Design review of a nanobody against an ArsR/SmtB family regulator

The target was a bacterial transcription factor of the ArsR/SmtB metalloregulator family, and the binder was a nanobody (VHH).

Target sequence: MENVLKLMKALSDETKLRIMFLLLEEELCVCELESVLGMEQSRISHALRVLRESGLISERRQAKWMFYKAADLPLALKAYLTEEAETDPRSKGDRIAASELLSSDKPRSKRCPLRDKD

Starting binder sequence: QVQLQESGGGLVQPGGSLRLSCAASGDISERHINGWYRQAPGHQRELVAVKNPSGGSIYTESVKGRFTISRDNARKMVYLQMNSLKPEDTAVYYCNARPRSRGSSPFGRPVYWGQGTQVTVSS

This is the structural model for those sequences.
Amino acid sequence: MENVLKLMKALSDETKLRIMFLLLEEELCVCELESVLGMEQSRISHALRVLRESGLISERRQAKWMFYKAADLPLALKAYLTEEAETDPRSKGDRIAASELLSSDKPRSKRCPLRDKD
Amino acid sequence: QVQLQESGGGLVQPGGSLRLSCAASGDISERHINGWYRQAPGHQRELVAVKNPSGGSIYTESVKGRFTISRDNARKMVYLQMNSLKPEDTAVYYCNARPRSRGSSPFGRPVYWGQGTQVTVSS
Repeated sequence: MENVLKLMKALSDETKLRIMFLLLEEELCVCELESVLGMEQSRISHALRVLRESGLISERRQAKWMFYKAADLPLALKAYLTEEAETDPRSKGDRIAASELLSSDKPRSKRCPLRDKD
Repeated sequence: QVQLQESGGGLVQPGGSLRLSCAASGDISERHINGWYRQAPGHQRELVAVKNPSGGSIYTESVKGRFTISRDNARKMVYLQMNSLKPEDTAVYYCNARPRSRGSSPFGRPVYWGQGTQVTVSS
């Protein structure tokens, strides 16, 4: 029961849900999430920590960058979240913004500076 | 390297249909994310559709229910089926491919674009 409670508590938050829906399809860093969601870095970083501690997302360090994506979720949960992300208007808007950002001609170094300190 | 070439554009009456094709060549795989974008004169390029790695799709609201993106990995083809076309769909349509992996460079992996195909919807 305790693992399910931790997971459900993390997902009962709009900011964490928006992040979760993006990370189901994209691998993103904090600054990309800031740009898409229009939120301060500290709010994004806190949400990511909670999602990671709940087992919902994983992180990968690549050079000086920290990237996040959805963890290997239980099949039923992943299917449910995927369906909700595809139908929810806020999620669709967020995903459009992410796709446009990631297809931008601007180099990543201008979009996402190093995050050596959190 | 990846090269993309669109085809299937043309002139069509309102309510008509077109199927755009995007032929990919080079080092392309299912690890790339494919999309269709469009640009009308005097406007910024806008997203039309993206094929998600999970198999679902993203559509801008103005085309939802009318357009369908699909991908044939064996033939390295990406399609955009456009039904119930309206004059406001008139634009140059571009396909793209970007790697899902972010790589290790601050510059990332390149996004590849086709040259575009004109779609004109006029009464």

The site spanned an acidic stretch of the target (E25, E26, E27 and nearby E32), a helix running through K92 to S103, and strand residues W65 and F67. The starting binder met the helix largely with its framework, E25 with CDR2, and the other acidic residues and the strand with CDR3. Numbering is sequential along each chain and follows no antibody scheme.

All structures and outcomes here were computed, and none was measured by experiment. Each step edited the reference, meaning the best design up to that point.

Step 1. In I58L+S104G, the old CDR2 isoleucine had rested against target R95 and I96, and the CDR3 serine had only grazed target Q62. According to the prediction, the variant bound better than the starting design, and it became the reference. L58 extended its contacts to target K92, and the backbone of G104 hydrogen-bonded to Q62. Leucine may have fitted the helix better, and glycine may have let the loop bend toward the strand, but neither was tested alone.

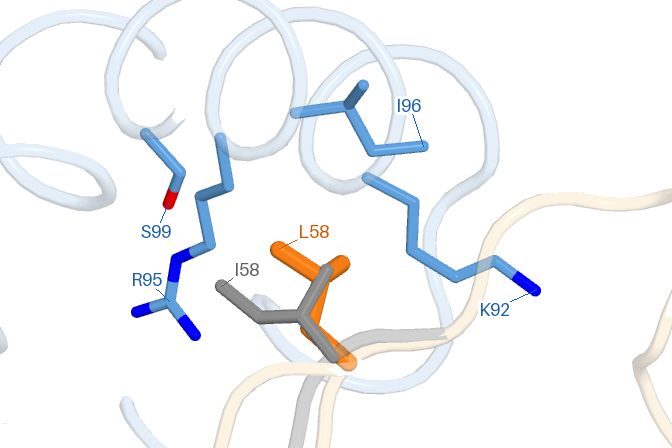
I58L beside target K92, R95, I96 and S99, with the old side chain gray, the new one orange and target residues blue. These views use one predicted model apiece and draw its polar contacts as dashes; only those that persist from model to model count as bonds in the text.

Step 2. N52D changed a CDR2 asparagine that lay against target E25. Modelled binding dropped sharply, and the reference stood. D52 put a negative charge beside that glutamate, the pose shifted, and binder P53 and S54 lost their contacts with E25. Since the two side chains are nearly the same shape, charge repulsion was the likely cause.

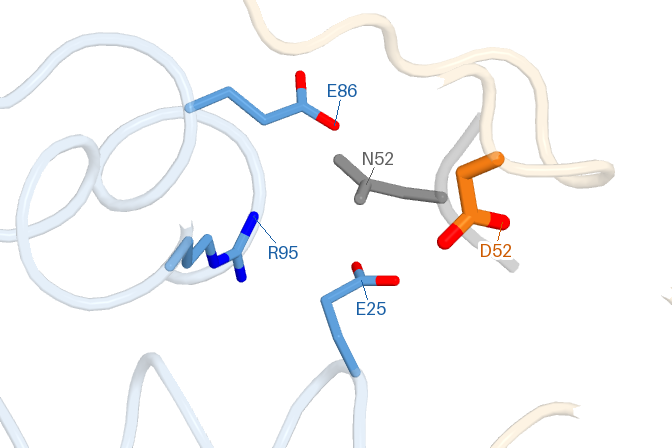
N52D with target E25, E86 and R95.

Step 3. I33K+R109V replaced a CDR1 isoleucine that skimmed target E25 and E26 and a CDR3 arginine with no lasting target contact. The pair appeared to leave predicted affinity lower and was discarded. K33 formed a salt bridge with E26 and a hydrogen bond to the E25 backbone, while V109 made no stable contact. However, binder P53 and S54 lost contacts with E25, and binder R102 lost a hydrogen bond to target E27. The lysine may have disturbed its neighbours, though the valine could also have been responsible.

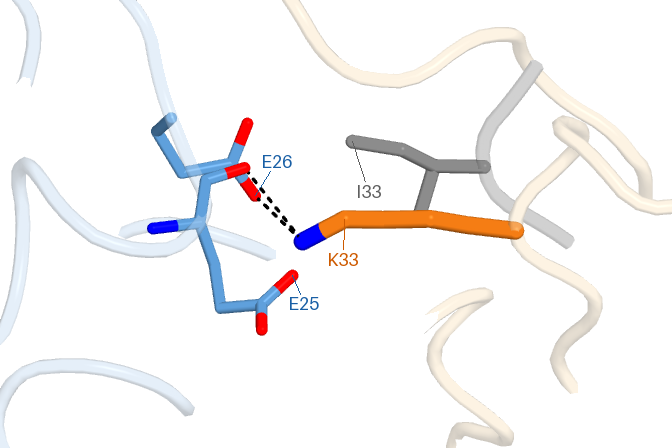
I33K with target E25 and E26.

Step 4. N52F+S57T changed two CDR2 residues, the asparagine against target E25 and a serine at the fringe of target E86. The prediction had this variant binding better than the reference, which it replaced. F52 lay against E25, and T57 remained marginal. Binder R98 gained a hydrogen bond to target S99, and binder L47 and P106 picked up target I96 and F67 respectively, although binder P53, S54 and G104 each lost a contact. An uncharged ring could plausibly cover the glutamate's aliphatic stem without repelling it, but its effect was not separated from the threonine's.

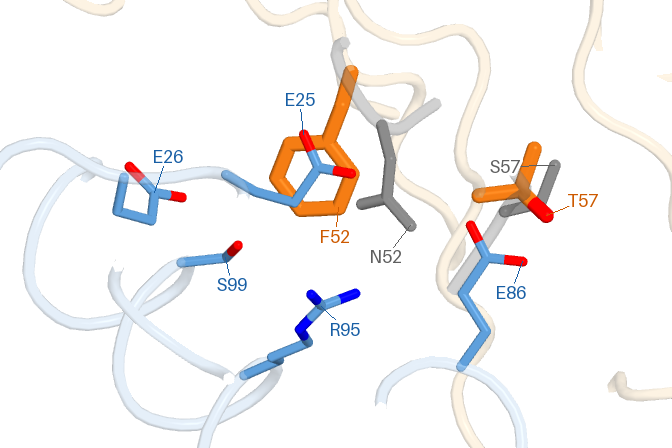
N52F+S57T with target E25, E26, E86, R95 and S99.

Step 5. R100K exchanged a CDR3 arginine that hydrogen-bonded to the backbone of target E25. Binding held steady in the model, and the arginine was kept. K100 rested against E25 without that bond, and binder G104 regained its bond to target Q62. Either long, positive side chain seemed to suit this acidic edge.

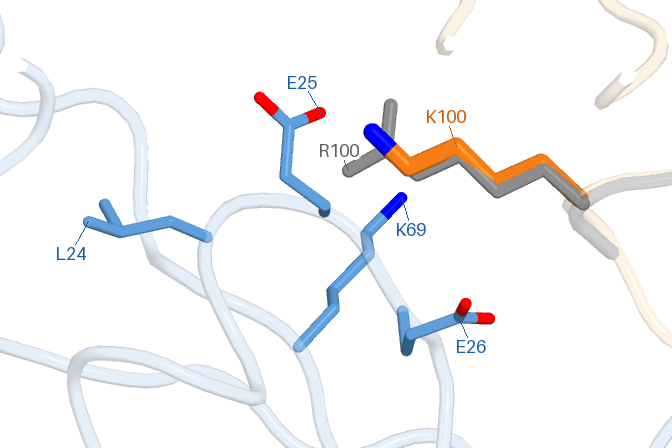
R100K with target L24, E25, E26 and K69.

Step 6. L58N+P106Q replaced the leucine on target K92, R95 and I96 and a CDR3 proline on target W65 and F67. Computed affinity came out much lower, so neither edit was retained. N58 touched K92 and hydrogen-bonded to its backbone but left R95 and I96, and Q106 found no stable partner. Giving up two nonpolar contact patches for one hydrogen bond probably explained the loss, though each edit's share was unknown.

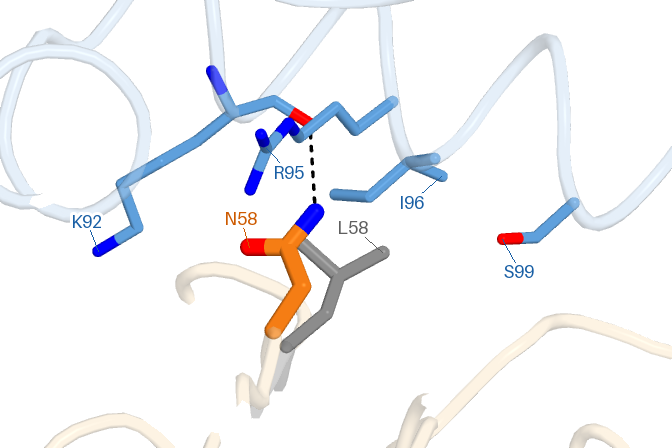
L58N with target K92, R95, I96 and S99.

Step 7. S101T added a methyl group to a CDR3 serine that only brushed target E27. The variant was predicted to bind no differently from the reference, which stayed in place. T101 made only glancing contact with E27 and target R60, so the methyl apparently had little to bury itself against.

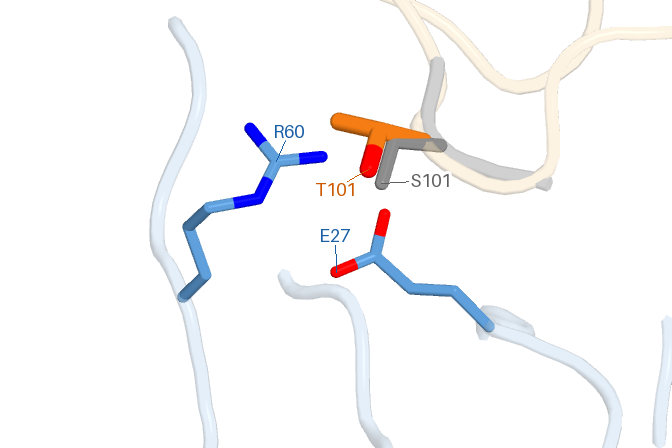
S101T with target E27 and R60.

Step 8. F107P replaced a CDR3 phenylalanine that lay on R108, S109 and C112 near the target's C-terminus. Binding rose, according to the model, and the variant became the reference. P107 sat on a different surface, the strand residues Q62, W65 and F67, taking over F67 from binder P106. The backbones of binder R102 and G104 hydrogen-bonded to target R60 and Q62 respectively, and binder R109 formed a salt bridge with target E26. Proline restricts the backbone and stacks well on aromatic rings, so it probably helped seat the whole loop against the strand.

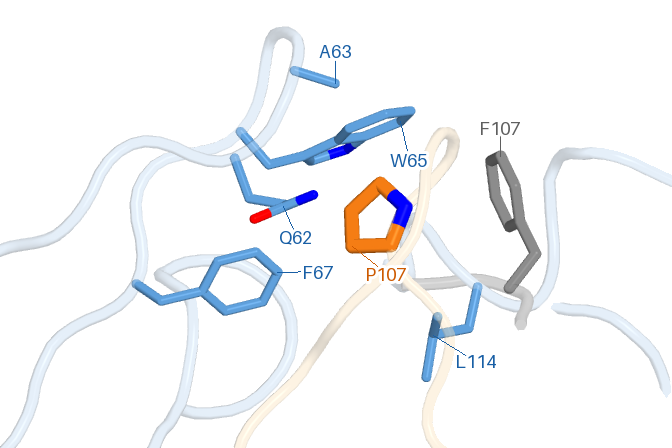
F107P, with the old binder laid onto the new pose, beside target Q62, A63, W65, F67 and L114.

Step 9. G56S+G108E replaced two glycines, one in CDR2 just reaching target E25 and E86 and one in CDR3 just reaching target L114. Predicted affinity seemed to stay where it was, and the pair was not adopted. S56 hydrogen-bonded to target E86 and R95, and E108 formed salt bridges with target R108 and R111. Among the losses were binder R102's salt bridge with target E32 and binder Y37's packing against target S103, which may have cancelled the gains.

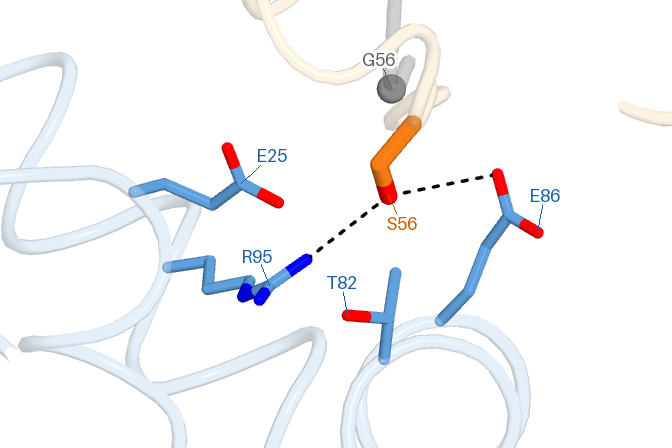
G56S with target E25, T82, E86 and R95.

Step 10. G108E alone changed the glycine at the edge of target L114. The prediction again showed binding level with the reference, which was retained. The same salt bridges formed, and the same contacts with target E32 and S103 were lost. Exposed ion pairs compete with water and may have been worth little here. The similar result also suggested that G56S had added little in step 9.

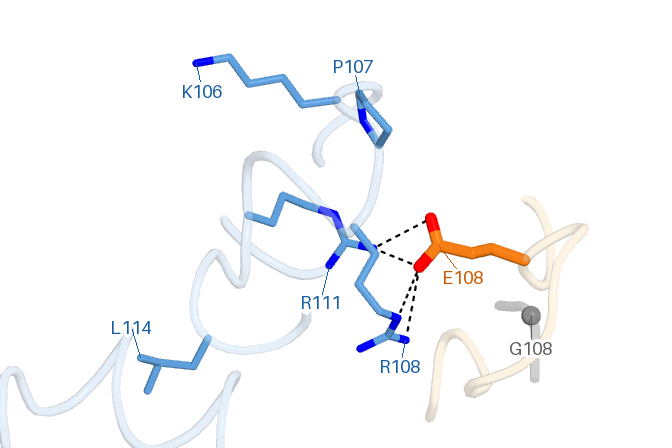
G108E with target K106, P107, R108, R111 and L114.

Step 11. P106S+G108E combined that glycine edit with replacement of the proline, which by then rested on target K117. Modelled binding was essentially unchanged, as was the reference. The S106 backbone hydrogen-bonded to target Q62, while E108 had no persistent contact this time. Binder P107 lost target Q62 and F67, and binder R109 switched its salt bridge from target E26 to E32. With a proline at 107, the one at 106 appeared to be replaceable.

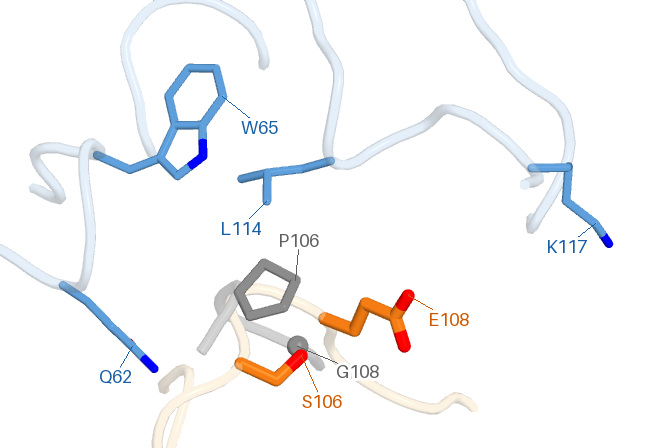
P106S+G108E with target Q62, W65, L114 and K117.

Step 12. F52N+V111L restored the original asparagine in place of the ring on target E25 and enlarged a CDR3 valine that touched target S103. Expected affinity was left far lower, and the variant was dropped. The complex could not be placed with confidence, so contacts offered no explanation. Earlier designs had docked with N52, which cast some suspicion on the leucine or on the combination.

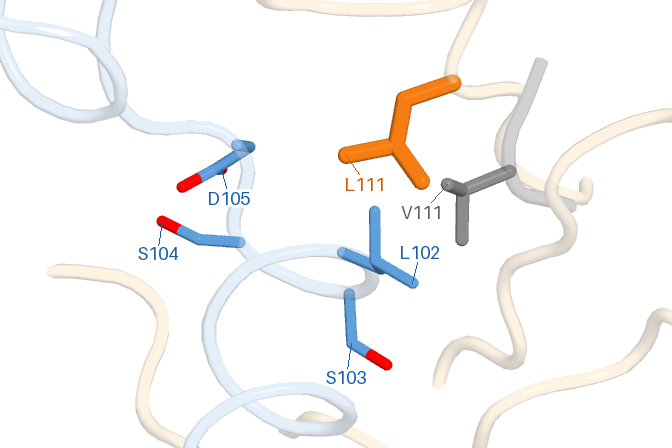
V111L with target L102, S103, S104 and D105.

Step 13. G104N+R109S replaced the glycine bonded to target Q62 and an arginine that engaged target E26, E27 and L102. By prediction, the variant bound about as well as the reference and did not displace it. N104 only grazed Q62, S109 only grazed target R108, and binder R102 gained packing against E27. The lost contacts were apparently dispensable, perhaps because binder R98 still paired with E26.

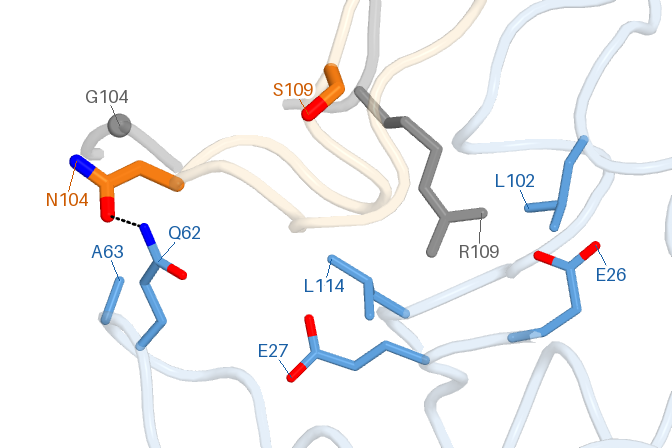
G104N+R109S with target E26, E27, Q62, A63, L102 and L114.

Step 14. I33G+Y59I changed the CDR1 isoleucine bordering target E25 and E26 and a CDR2 tyrosine bordering target I96. Binding fell steeply in the model, and the reference remained. Neither new residue held a target contact, and the pose moved. Binder Y37 lost its hydrogen bond to target S99 and its packing against S103, and binder L47 lost its packing against target E100. One or both original residues may have supported the shape of the binding face despite making so little contact.

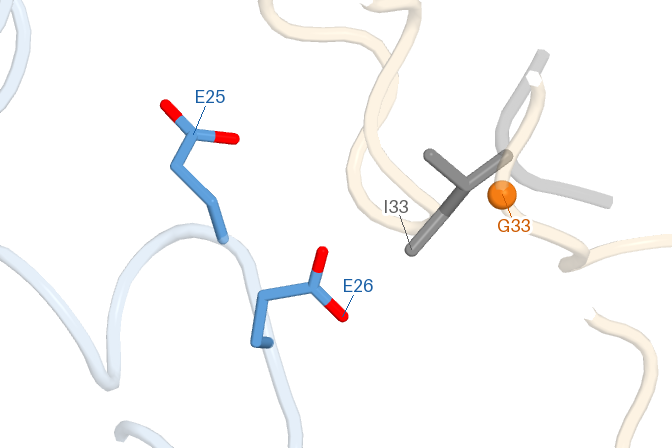
I33G with target E25 and E26.

Step 15. F52M+R98V replaced the ring on target E25 and a CDR3 arginine that formed a salt bridge with target E26, hydrogen-bonded to S99 and lay against L102. Predicted affinity ended up much lower, and the pair was set aside. No reliable pose emerged. Valine could supply neither the arginine's charge nor its reach, a plausible cause, but the methionine might also have contributed.

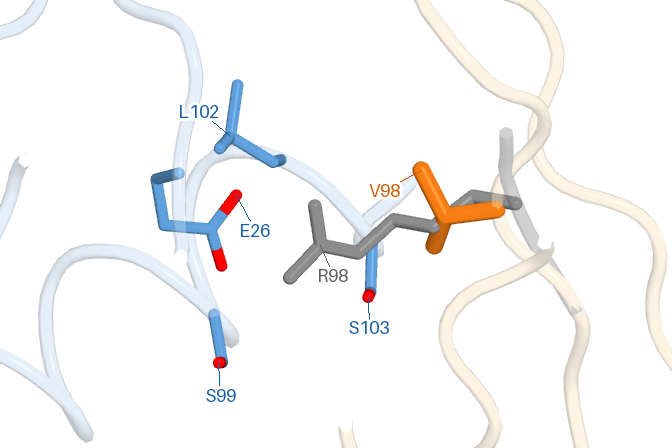
R98V, with the variant laid onto the earlier design's pose, beside target E26, S99, L102 and S103.

Step 16. R102K+P106R changed the proline on target K117 and a CDR3 arginine that paired with target E32, touched F67 and L114, and bonded through its backbone to E27 and R60. The prediction put binding on a par with the reference, so the edits were not carried forward. K102 kept R60 and F67 and added target Q62, to which the R106 backbone also bonded. Binder R109 took over E32, while binder P107 lost its strand contacts. The loop seemed able to compensate by redistributing its contacts.

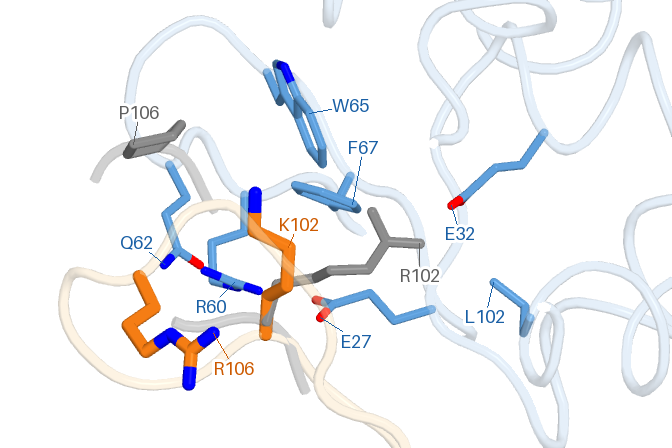
R102K+P106R with target E27, E32, R60, Q62, W65, F67 and L102.

Step 17. R98L alone replaced the arginine that linked target E26, S99 and L102. Computed binding dropped, and the arginine stayed. L98 only brushed target L102 and S103, and binder R109 also lost contact with L102. Together with step 15, this suggested that the position needed a long, positive side chain able to join the acidic stretch to the helix.

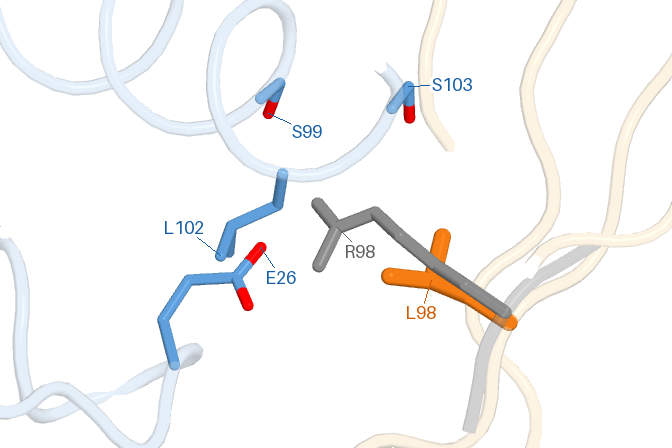
R98L with target E26, S99, L102 and S103.

The best design overall was the one from step 8, carrying N52F+S57T+I58L+S104G+F107P. It was predicted to bind far better than the starting design, and its interface was modelled with confidence.

Final binder sequence: QVQLQESGGGLVQPGGSLRLSCAASGDISERHINGWYRQAPGHQRELVAVKFPSGGTLYTESVKGRFTISRDNARKMVYLQMNSLKPEDTAVYYCNARPRSRGGSPPGRPVYWGQGTQVTVSS

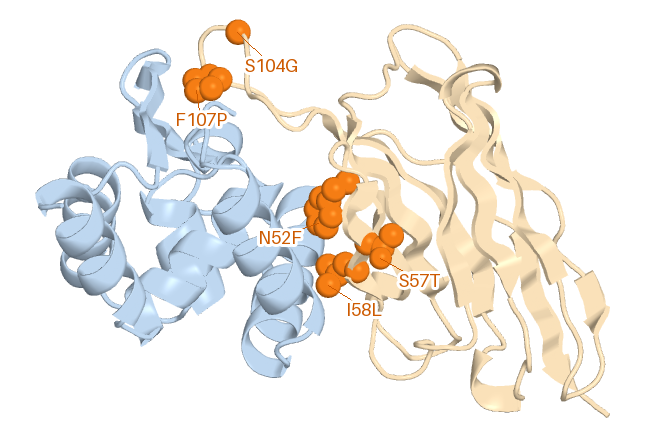
The final complex, with the target pale blue, the binder pale orange and the side chains that differ from the start as orange spheres.

For this target, the predictions favored a binder that engaged the helix, the acidic stretch and the strand together. On the helix, they favored a nonpolar side chain such as leucine at binder position 58, against target K92, R95 and I96. Binder Y37, L47, N96, V111 and W113 covered the rest of that helix through S103, though none was tested alone. At the acidic stretch, they favored arginine at binder 98 for target E26, and an uncharged residue at 52 for target E25, with phenylalanine in the best design. At the strand, proline at binder 107 gave the only gain traced to a single edit, apparently by seating CDR3 on target Q62, W65 and F67.

The predictions tolerated lysine at binder 100 and threonine at 101, as well as paired changes at 102, 104, 106 and 109 once P107 was present. They gave no net reward for extra polar contacts from 56 or 108. They disfavored a negative charge at 52 and shorter nonpolar side chains at 98. On the weaker evidence of paired edits, they also argued against a polar residue at 58, a larger one at 111, and changes to binder I33 or Y59.